Mutating an antibody Fv against a DUF4139 domain-containing protein

The target was a DUF4139 domain-containing protein from Candidatus Hydrogenedentes bacterium ADurb.Bin179: MRLTLGKAFDVVGDRTQDDYKALGPNSHESAFTIVVRNRKDTAIKVDVVEPMPGDWTVLEESSPHVKKDARTAIFTLDVPADGEVKLSYRVRVKS

The starting Fv, with its heavy chain (HC) and light chain (LC) each numbered sequentially: VH: EVQLVQSGAEVKKPGASVKVSCKASGYTFSSFSMYWVRQAPGQGLEWIGEIHPRIGYTNFNEKFKSRATLTVDTSTSTAYLELSSLRSEDTAVYYCARLFADHYWGQGTLVTVSS VL: DIQMTQSPSSLSASVGDRVTITCKASQNVYESFAWFQQKPGKAPKGLIRSASELLSGVPSRFSGSGSGTDFTLTISSLQPEDFATYYCQQDREISYTFGQGTKVEIK

Modelled complex:
Amino acid sequence: MRLTLGKAFDVVGDRTQDDYKALGPNSHESAFTIVVRNRKDTAIKVDVVEPMPGDWTVLEESSPHVKKDARTAIFTLDVPADGEVKLSYRVRVKS
Amino acid sequence: EVQLVQSGAEVKKPGASVKVSCKASGYTFSSFSMYWVRQAPGQGLEWIGEIHPRIGYTNFNEKFKSRATLTVDTSTSTAYLELSSLRSEDTAVYYCARLFADHYWGQGTLVTVSS
Amino acid sequence: DIQMTQSPSSLSASVGDRVTITCKASQNVYESFAWFQQKPGKAPKGLIRSASELLSGVPSRFSGSGSGTDFTLTISSLQPEDFATYYCQQDREISYTFGQGTKVEIK
């Protein structure tokens, strides 16, 4: 996981894997929660850049993603001043 | 405000089919799976299956797989459970639920199967 | 299917008591585990996801612990509105099975 800080300073990300399910020898699902905290006194937009291996499909997401390329999804979050936002998603990967 | 509003109670005879609807509002419908759960009178909760609206992928409790069909209509943000070949033991309250991140449940739909 | 067994089946307690409900899975479900509350005539309500993460709007007197096969829901100071049936559920493997429920009665 990688947090892009191009638009934000004093931003802290905390990434947790919530779940993992093996579906077969070359297929699995993973779920993650990313908490993004904004320590600035102004609201910011944060791009959460998530690496995605293999053939991936986001099954569930608390905020929309865009497919940057075959190995990358980007979730753009609006984080209030001195606040935080949680991003949760579930992805299926076939390799 | 997230809401899941289900269709009204149904009375069916054995061998018939029932189709229960669940209209979602207050969130991006395609971004979350919809679960279906039932509860027979005086009994516990039983998971029936799930559908992923964006891609239409489904998973089922094997017990129901041959008789249950899950569909969605994304234009109306509505999920459907159809259960065929009804038996008296299918009498239950049927719930739709969104159980990712925060949890939301429909109000339930009583389906009574009696001759 | 993974069997989920709750203990006790029912209990009676006073306001202010610490209440503990346990749930045992027949196989390792890691942290793919949730607790639900259901009051008579109402839909269930989620309390805890991922074994220990409290859902939004759930009072802090509720807590969950455990991983693998042994899980516990604790209510640190029972309140009158906590009269309900509590269900555990695993969502590691299909079918996502529920425990049989634990009825909590307030004296």
């Amino acid at each position: 996981m990688r947090l892009t800080l191009g638009k934000a300073f004093d931003v802290v990300g905390d990434r947790t894997q919530d779940d993992y399910k093996a579906l077969g020898p070359n297929s699995h699902e993973s779920a993650f929660t990313i908490v993004v905290r904004n320590r600035k006194d102004t609201a910011i937009k944060v791009d959460v850049v998530e690496p995605m291996p293999g053939d991936w499909t986001v099954l569930e997401e608390s905020s929309p993603h865009v497919k940057k390329d075959a190995r990358t999804a980007i979730f753009t979050l609006d984080v209030p001043a001195d606040g935080e936002v949680k991003l949760s998603y579930r992805v299926r990967v076939k390799s | 405000e997230v809401q899941l509003v289900q269709s009204g109670a149904e009375v069916k005879k054995p061998g018939a089919s029932v189709k229960v609807s669940c209209k979602a509002s207050g969130y991006t419908f395609s971004s979350f799976s919809m679960y279906w759960v039932r509860q027979a009178p005086g009994q516990g909760l039983e998971w029936i299956g799930e559908i992923h609206p964006r891609i239409g992928y489904t998973n089922f409790n094997e017990k129901f797989k041959s008789r249950a069909t899950l569909t969605v209509d994304t234009s109306t943000s509505t999920a459907y459970l159809e259960l065929s070949s009804l038996r008296s033991e299918d009498t239950a309250v049927y719930y739709c639920a969104r159980l990712f991140a925060d949890h939301y449940w429909g109000q339930g739909t009583l389906v009574t199967v009696s001759s | 299917d993974i069997q989920m067994t709750q203990s006790p089946s029912s209990l009676s307690a006073s306001v202010g008591d610490r209440v503990t409900i346990t749930c045992k899975a027949s196989q390792n479900v890691y942290e793919s585990f949730a607790w639900f509350q259901q009051k008579p005539g109402k839909a269930p309500k989620g309390l805890i996801r991922s074994a220990s993460e409290l859902l939004s709007g759930v009072p802090s007197r509720f807590s969950g612990s455990g991983s693998g096969t042994d899980f516990t829901l604790t209510i640190s100071s029972l309140q009158p509105e906590d009269f309900a049936t509590y269900y555990c559920q695993q969502d590691r493997e299909i079918s996502y099975t529920f425990g049989q429920g634990t009825k909590v009665e307030i004296k």

All structures and binding outcomes here were predicted by computation, not measured in a lab.

The first variant was HC F32N/LC Y96L. HC Phe32 had rested against target Ser62, and LC Tyr96 had lain against target Lys21 and hydrogen-bonded to it. Versus the start, the variant was predicted to be the weaker binder, so the start remained the working design. The complex could not be modelled reliably, but losing two aromatic rings may have cost contact surface.

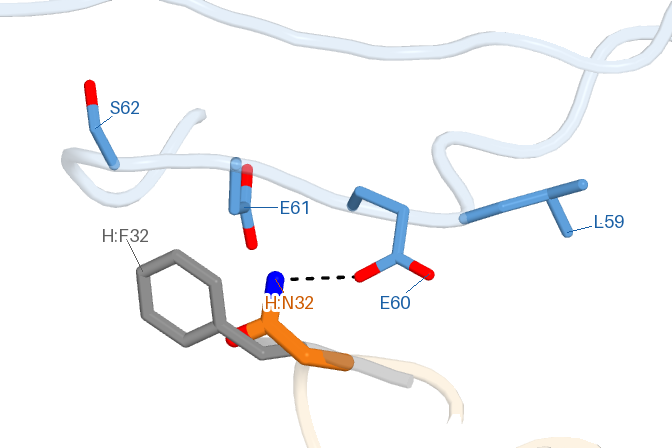
HC F32N, with the old side chain gray, the new one orange, and target Leu59, Glu60, Glu61 and Ser62 blue. Throughout, dashed lines are the polar contacts of just the one model drawn; only those that persist from model to model count as bonds in the text.

In HC S33Q/R54G, the serine had made a backbone hydrogen bond to target Glu60 and the arginine a salt bridge with target Glu61. The predictions ranked this binder below the working design. Its placement was uncertain, though glycine cannot form a salt bridge, a plausible cost.

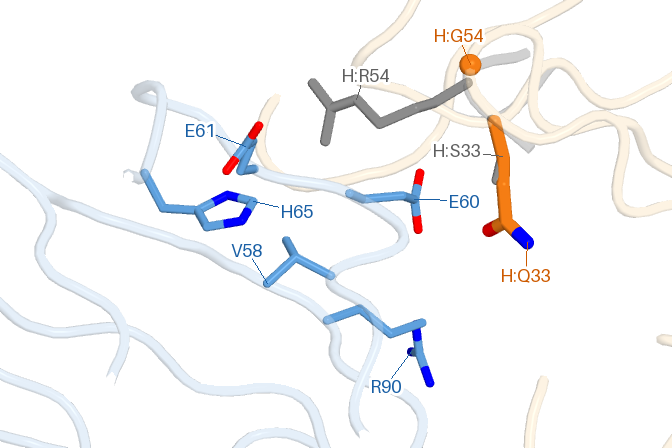
HC S33Q/R54G overlaid on the earlier pose, near target Glu60 and Glu61.

HC F32W/LC R92N enlarged the ring beside target Ser62 and replaced an arginine that had touched target Tyr20 and hydrogen-bonded to its backbone. The variant was expected to bind less tightly. No dependable structure emerged to show which mutation mattered.

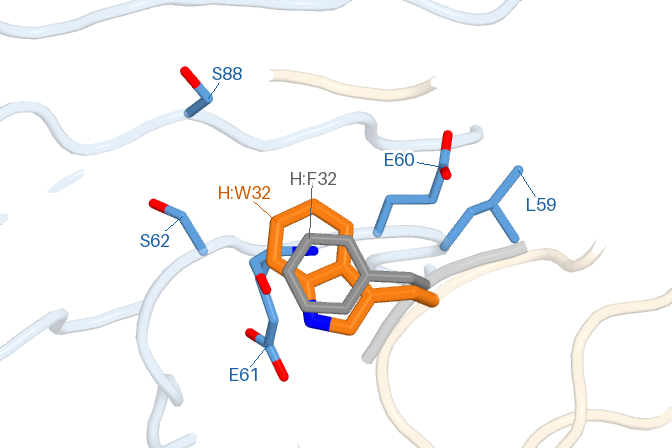
HC F32W overlaid on the earlier pose, near target Glu61 and Ser62.

Next came HC F100V/LC R92Y. HC Phe100 had nestled among target Glu60, Ser88, Tyr89 and Arg90, while LC Arg92 had held target Tyr20. The prediction: a worse binder. The geometry was unresolved, but valine may have been too short to fill the phenylalanine's space.

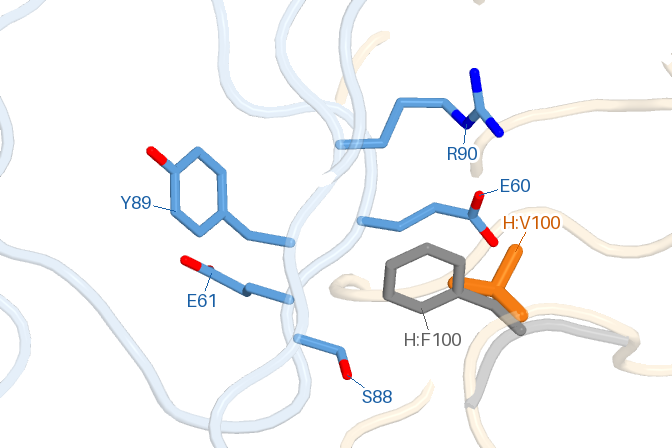
HC F100V overlaid on the earlier pose, near target Glu60, Ser88, Tyr89 and Arg90.

HC H52E/LC R49H changed a histidine lying against target Leu59 and a framework arginine that had salt-bridged target Asp18 and hydrogen-bonded to target Thr33. The calculations suggested poorer binding, without settling on a binding mode. Both mutations moved the charge in the negative direction, probably a poor match for this acidic surface.

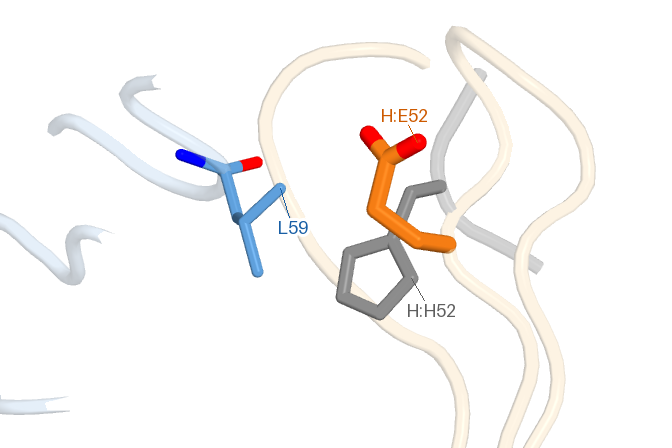
HC H52E beside target Leu59.

HC R54F/LC E53D replaced the salt-bridge partner of target Glu61 and shortened an acid sitting near target Asp18. This yielded a binder modelled to grip less firmly than the working design. The new contacts were unclear, but the pair presumably gave up an attraction while keeping a repulsion.

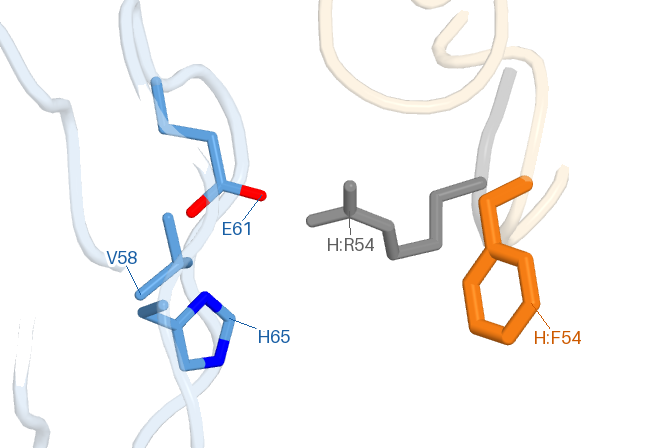
HC R54F overlaid on the earlier pose, near target Val58, Glu61 and His65.

In HC Y57R/N59Q, the tyrosine had leaned on target Arg92, and the asparagine had made no lasting contact. Against the working design, this was computed to be the weaker binder. No trustworthy pose came out, although an arginine facing target Arg92 could have been repelled.

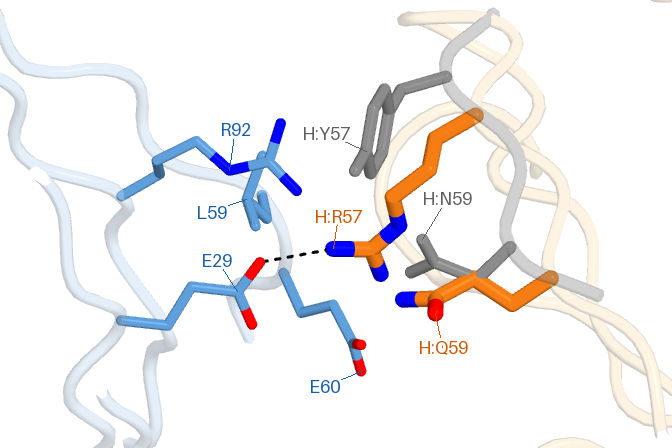
HC Y57R/N59Q with target Glu29, Leu59, Glu60 and Arg92.

HC S31K/F32L altered two neighbours. HC Ser31 had touched target Glu61 and paired with it backbone to backbone, and HC Phe32 had met target Ser62. In predicted binding, the variant fell below the working design. The model was too uncertain to say why.

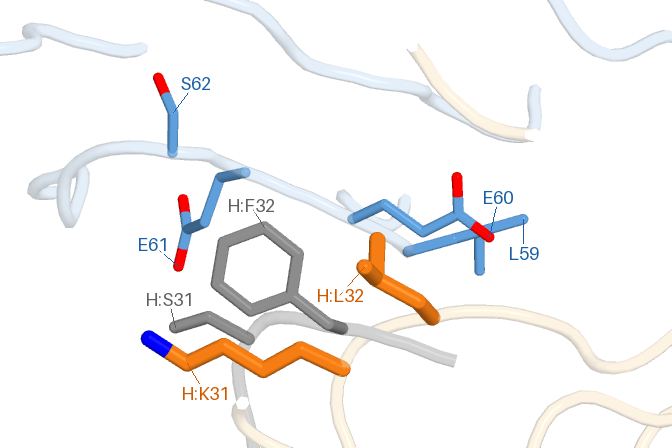
HC S31K/F32L with target Leu59 through Ser62.

HC S31H/LC R92V changed the residues hydrogen-bonded to the backbones of target Glu61 and Tyr20, respectively. The Fv was expected to bind less tightly, so the starting sequence stayed the working design. Without a reliable complex, the cause remained open.

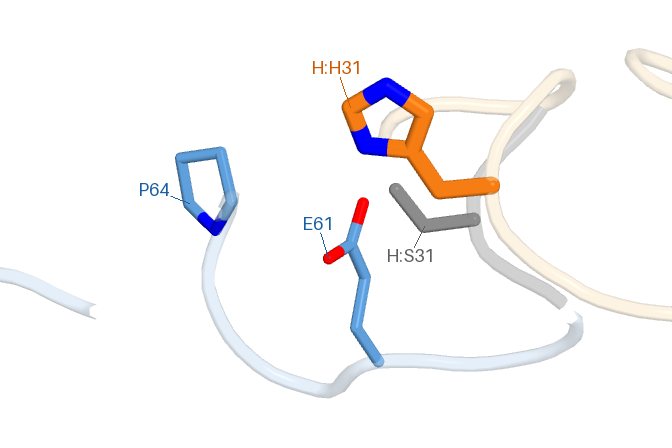
HC S31H overlaid on the earlier pose, near target Glu61 and Pro64.

In HC I55Y/LC D91T, the isoleucine had touched target Thr57, and the aspartate had sat close to another acid, target Asp19. The computed result: a better binder, which became the working design. HC Tyr55 covered target Thr57 and Leu59 and hydrogen-bonded to the backbone of target Val58, while LC Thr91 only grazed target Asp19 and Lys21. Elsewhere, HC His52 gained a hydrogen bond to the target Leu59 backbone and HC Phe100 reached target Ala31, though HC Ser31 and Ser33 lost some packing. A fuller hold on the strand and relief of charge repulsion may both have helped.

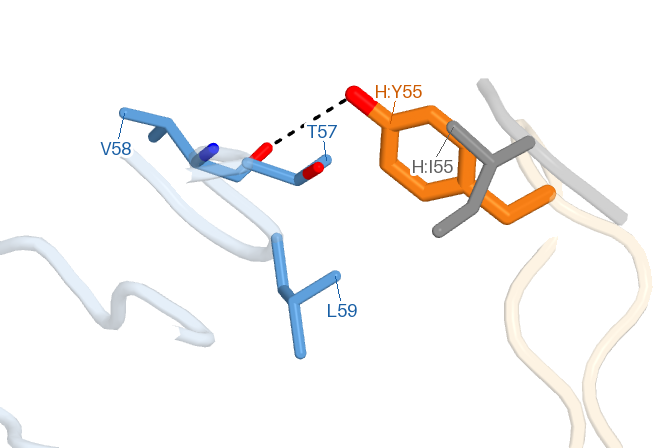
HC I55Y with target Thr57, Val58 and Leu59.

HC H52S/R54H then replaced the histidine engaging target Leu59 and the arginine paired with target Glu61. Modelling suggested much poorer binding. HC Ser52 hardly reached target Leu59, HC His54 made no stable contact, and HC Tyr55 lost its hydrogen bond. The shorter side chains apparently loosened the hold on this strand, and a new backbone bond between LC Arg92 and target Ala22 did not compensate.

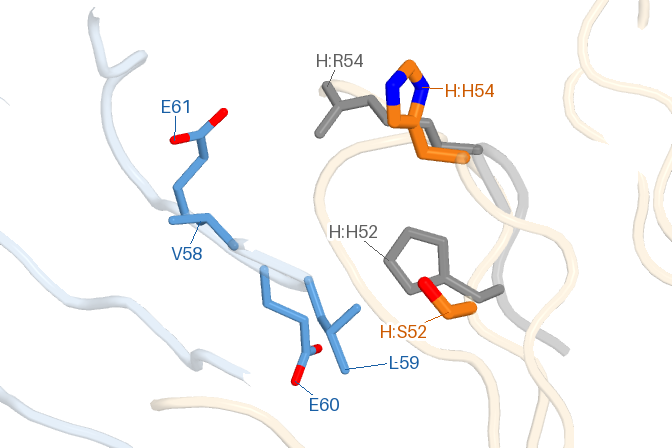
HC H52S/R54H with target Val58 through Glu61.

In HC F32L/F100Y, the first ring had been touching target Glu61 and Ser62, and the second target Ala31, Glu60, Ser88, Tyr89 and Arg90. The resulting binder was predicted to grip far less firmly than the working design. It could not be placed with confidence. The added hydroxyl may have fitted badly, or the missing ring at HC 32 may have been the problem.

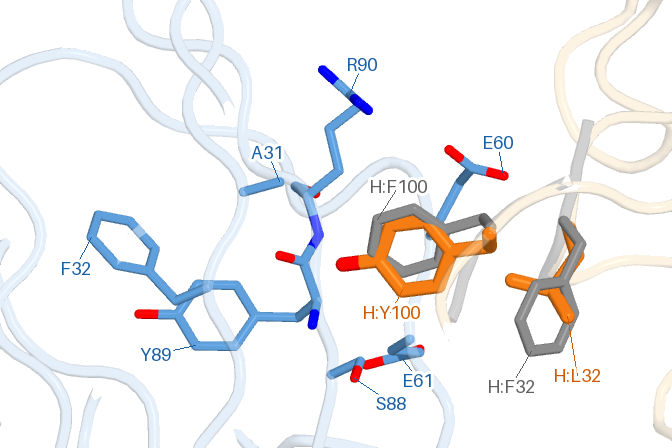
HC F32L/F100Y overlaid on the earlier pose, near target Ala31, Glu60, Glu61 and Ser88 through Arg90.

HC S33A/H52Y changed the serine whose backbone bonded to target Glu60 and the histidine on target Leu59. Versus the working design, this was predicted to be the stronger binder, and both mutations were carried forward. HC Ala33 kept the backbone bond, which needed no hydroxyl. HC Tyr52 gave up the histidine's hydrogen bond but spread across target Leu59 and Glu60, so broader packing may have outweighed that loss. HC Ser31 also regained its packing against target Glu61, while HC Tyr57 left target Arg92.

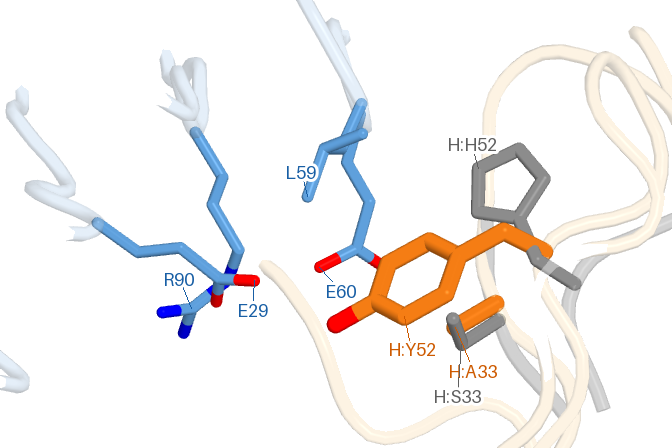
HC S33A/H52Y with target Glu29, Leu59, Glu60 and Arg90.

HC F32V/R54Y replaced the ring against target Glu61 and Ser62 and the arginine bridging to target Glu61. The variant ranked far below the working design in computed binding. HC Val32 merely brushed target Glu60 and Glu61, and HC Tyr54 found no steady partner. The Fv shifted, and HC Phe100 lost target Ala31 and Arg90 while picking up Glu61. One or both original residues probably helped hold the heavy chain in position.

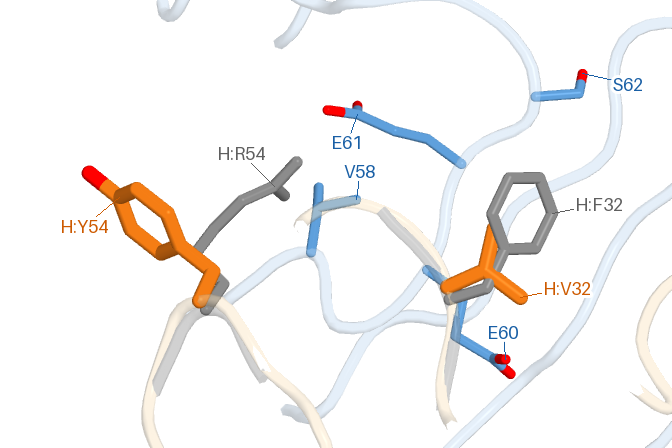
HC F32V/R54Y with target Val58, Glu60, Glu61 and Ser62.

HC F32Y/F100L added a hydroxyl to the ring beside target Glu61 and Ser62 and replaced the ring seated among target Ala31, Glu60 and Ser88 through Arg90. The Fv was expected to bind much less tightly. The pose was too doubtful for contacts to explain this.

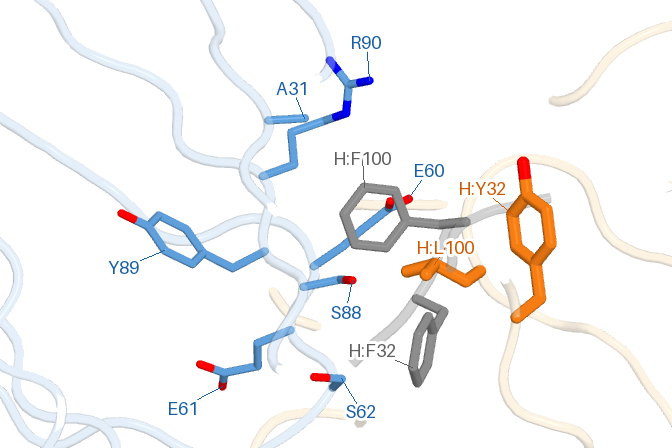
HC F32Y/F100L with target Ala31, Glu60 through Ser62 and Ser88 through Arg90.

HC F100L/A101G put leucine into the same site, this time also changing an alanine that had only skimmed target Ser88. The prediction: a better binder, adopted as the working design. HC Leu100 contacted target Glu60, Glu61, Ser88 and Tyr89, and HC Gly101 lightly touched target Thr33 and Ser88. LC Arg49 settled against target Asp18 and LC Ser50 bonded to the target Gln17 backbone. On the other hand, LC Ser32 lost its bond to target Asp19, HC Ser31 and Phe32 lost packing with target Glu61, and HC Glu50 approached the like-charged target Glu29. Since F100L appeared in the previous variant too, its partner made the difference. Glycine may have let the loop accommodate leucine, F32Y may have been harmful, or both.

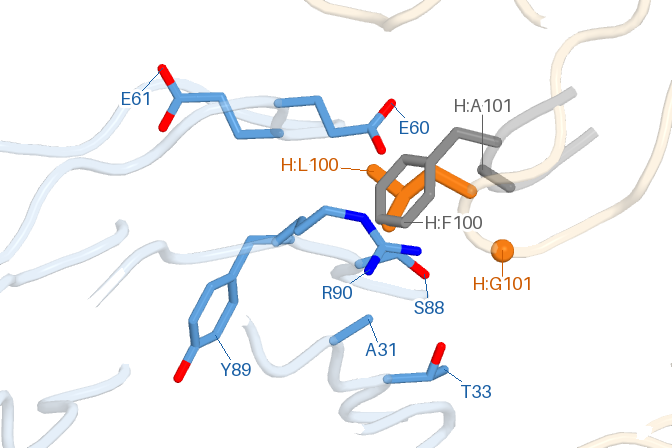
HC F100L/A101G with target Thr33, Glu60, Glu61, Ser88 and Tyr89.

HC Y57L/LC Y96K replaced two tyrosines, by then resting on target Leu59 and Lys21, respectively. This gave a binder modelled to grip far less firmly than the working design. The pose moved, HC Leu57 made only slight contact with target Arg92, and LC Lys96 sat near target Lys21. Repulsion between the lysines and lost aromatic packing were both plausible causes.

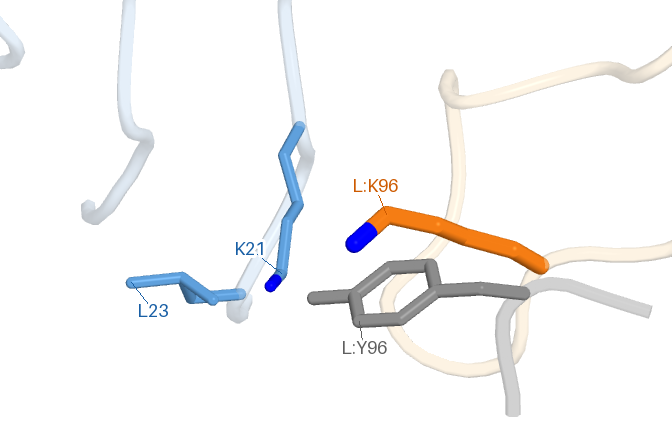
LC Y96K with target Lys21 and Leu23.

In LC S56R/Y96W, the serine had hydrogen-bonded to target Lys86 and the tyrosine had lain along target Lys21. Versus the working design, this was predicted to be about as good a binder, and it was not carried forward. LC Trp96 kept the contact with target Lys21, suggesting that another aromatic ring could serve. LC Arg56 put a positive charge near target Lys86, while HC Glu50 no longer sat close to target Glu29, so opposing effects may have cancelled.

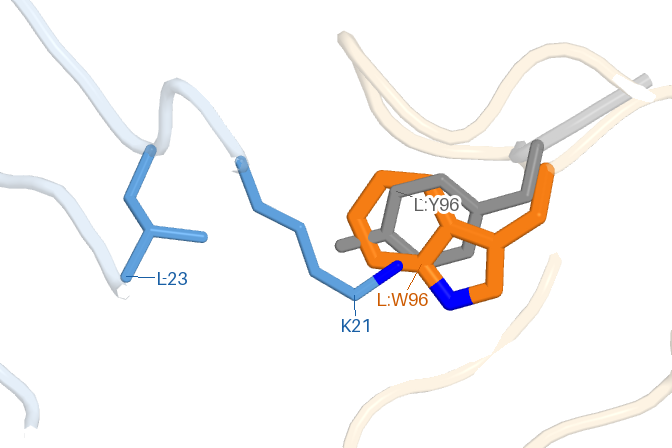
LC Y96W with target Lys21 and Leu23.

The best design overall carried HC S33A/H52Y/I55Y/F100L/A101G and LC D91T. It had a confidently modelled interface and was predicted to bind far better than the start.

Its sequence: VH: EVQLVQSGAEVKKPGASVKVSCKASGYTFSSFAMYWVRQAPGQGLEWIGEIYPRYGYTNFNEKFKSRATLTVDTSTSTAYLELSSLRSEDTAVYYCARLLGDHYWGQGTLVTVSS VL: DIQMTQSPSSLSASVGDRVTITCKASQNVYESFAWFQQKPGKAPKGLIRSASELLSGVPSRFSGSGSGTDFTLTISSLQPEDFATYYCQQTREISYTFGQGTKVEIK

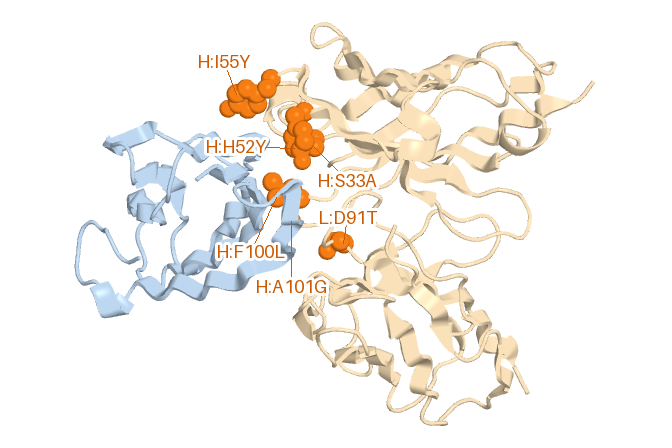
The whole final complex, with the target pale blue, the binder pale orange and the side chains that differ from the start as orange spheres.

The predictions favored a heavy chain that covered the target stretch from Thr57 to Ser62. Tyrosines at HC 52, 55 and 57 gathered around target Leu59, backbone hydrogen bonds from HC Ser31 and a small residue at HC 33 held target Glu61 and Glu60, and HC Arg54 supplied a positive partner for target Glu61. HC 100 suited a sizeable hydrophobic side chain against target Ser88 and Tyr89, with leucine followed by glycine faring best. On the light chain, the favored arrangement was Arg49 at target Asp18, a neutral residue at LC 91 (the threonine ended up hydrogen-bonded to target Asp19), Arg92 along target Tyr20 and Ala22, and an aromatic ring at LC 96 against target Lys21.

Every variant that replaced HC Phe32, HC Arg54 or LC Arg92 was predicted to bind worse. The predictions also argued against a small or acidic residue at HC 52, valine or tyrosine at HC 100, and a positive charge at HC 57 or LC 96. Because the mutations came in pairs, each of these single-position preferences remained an inference.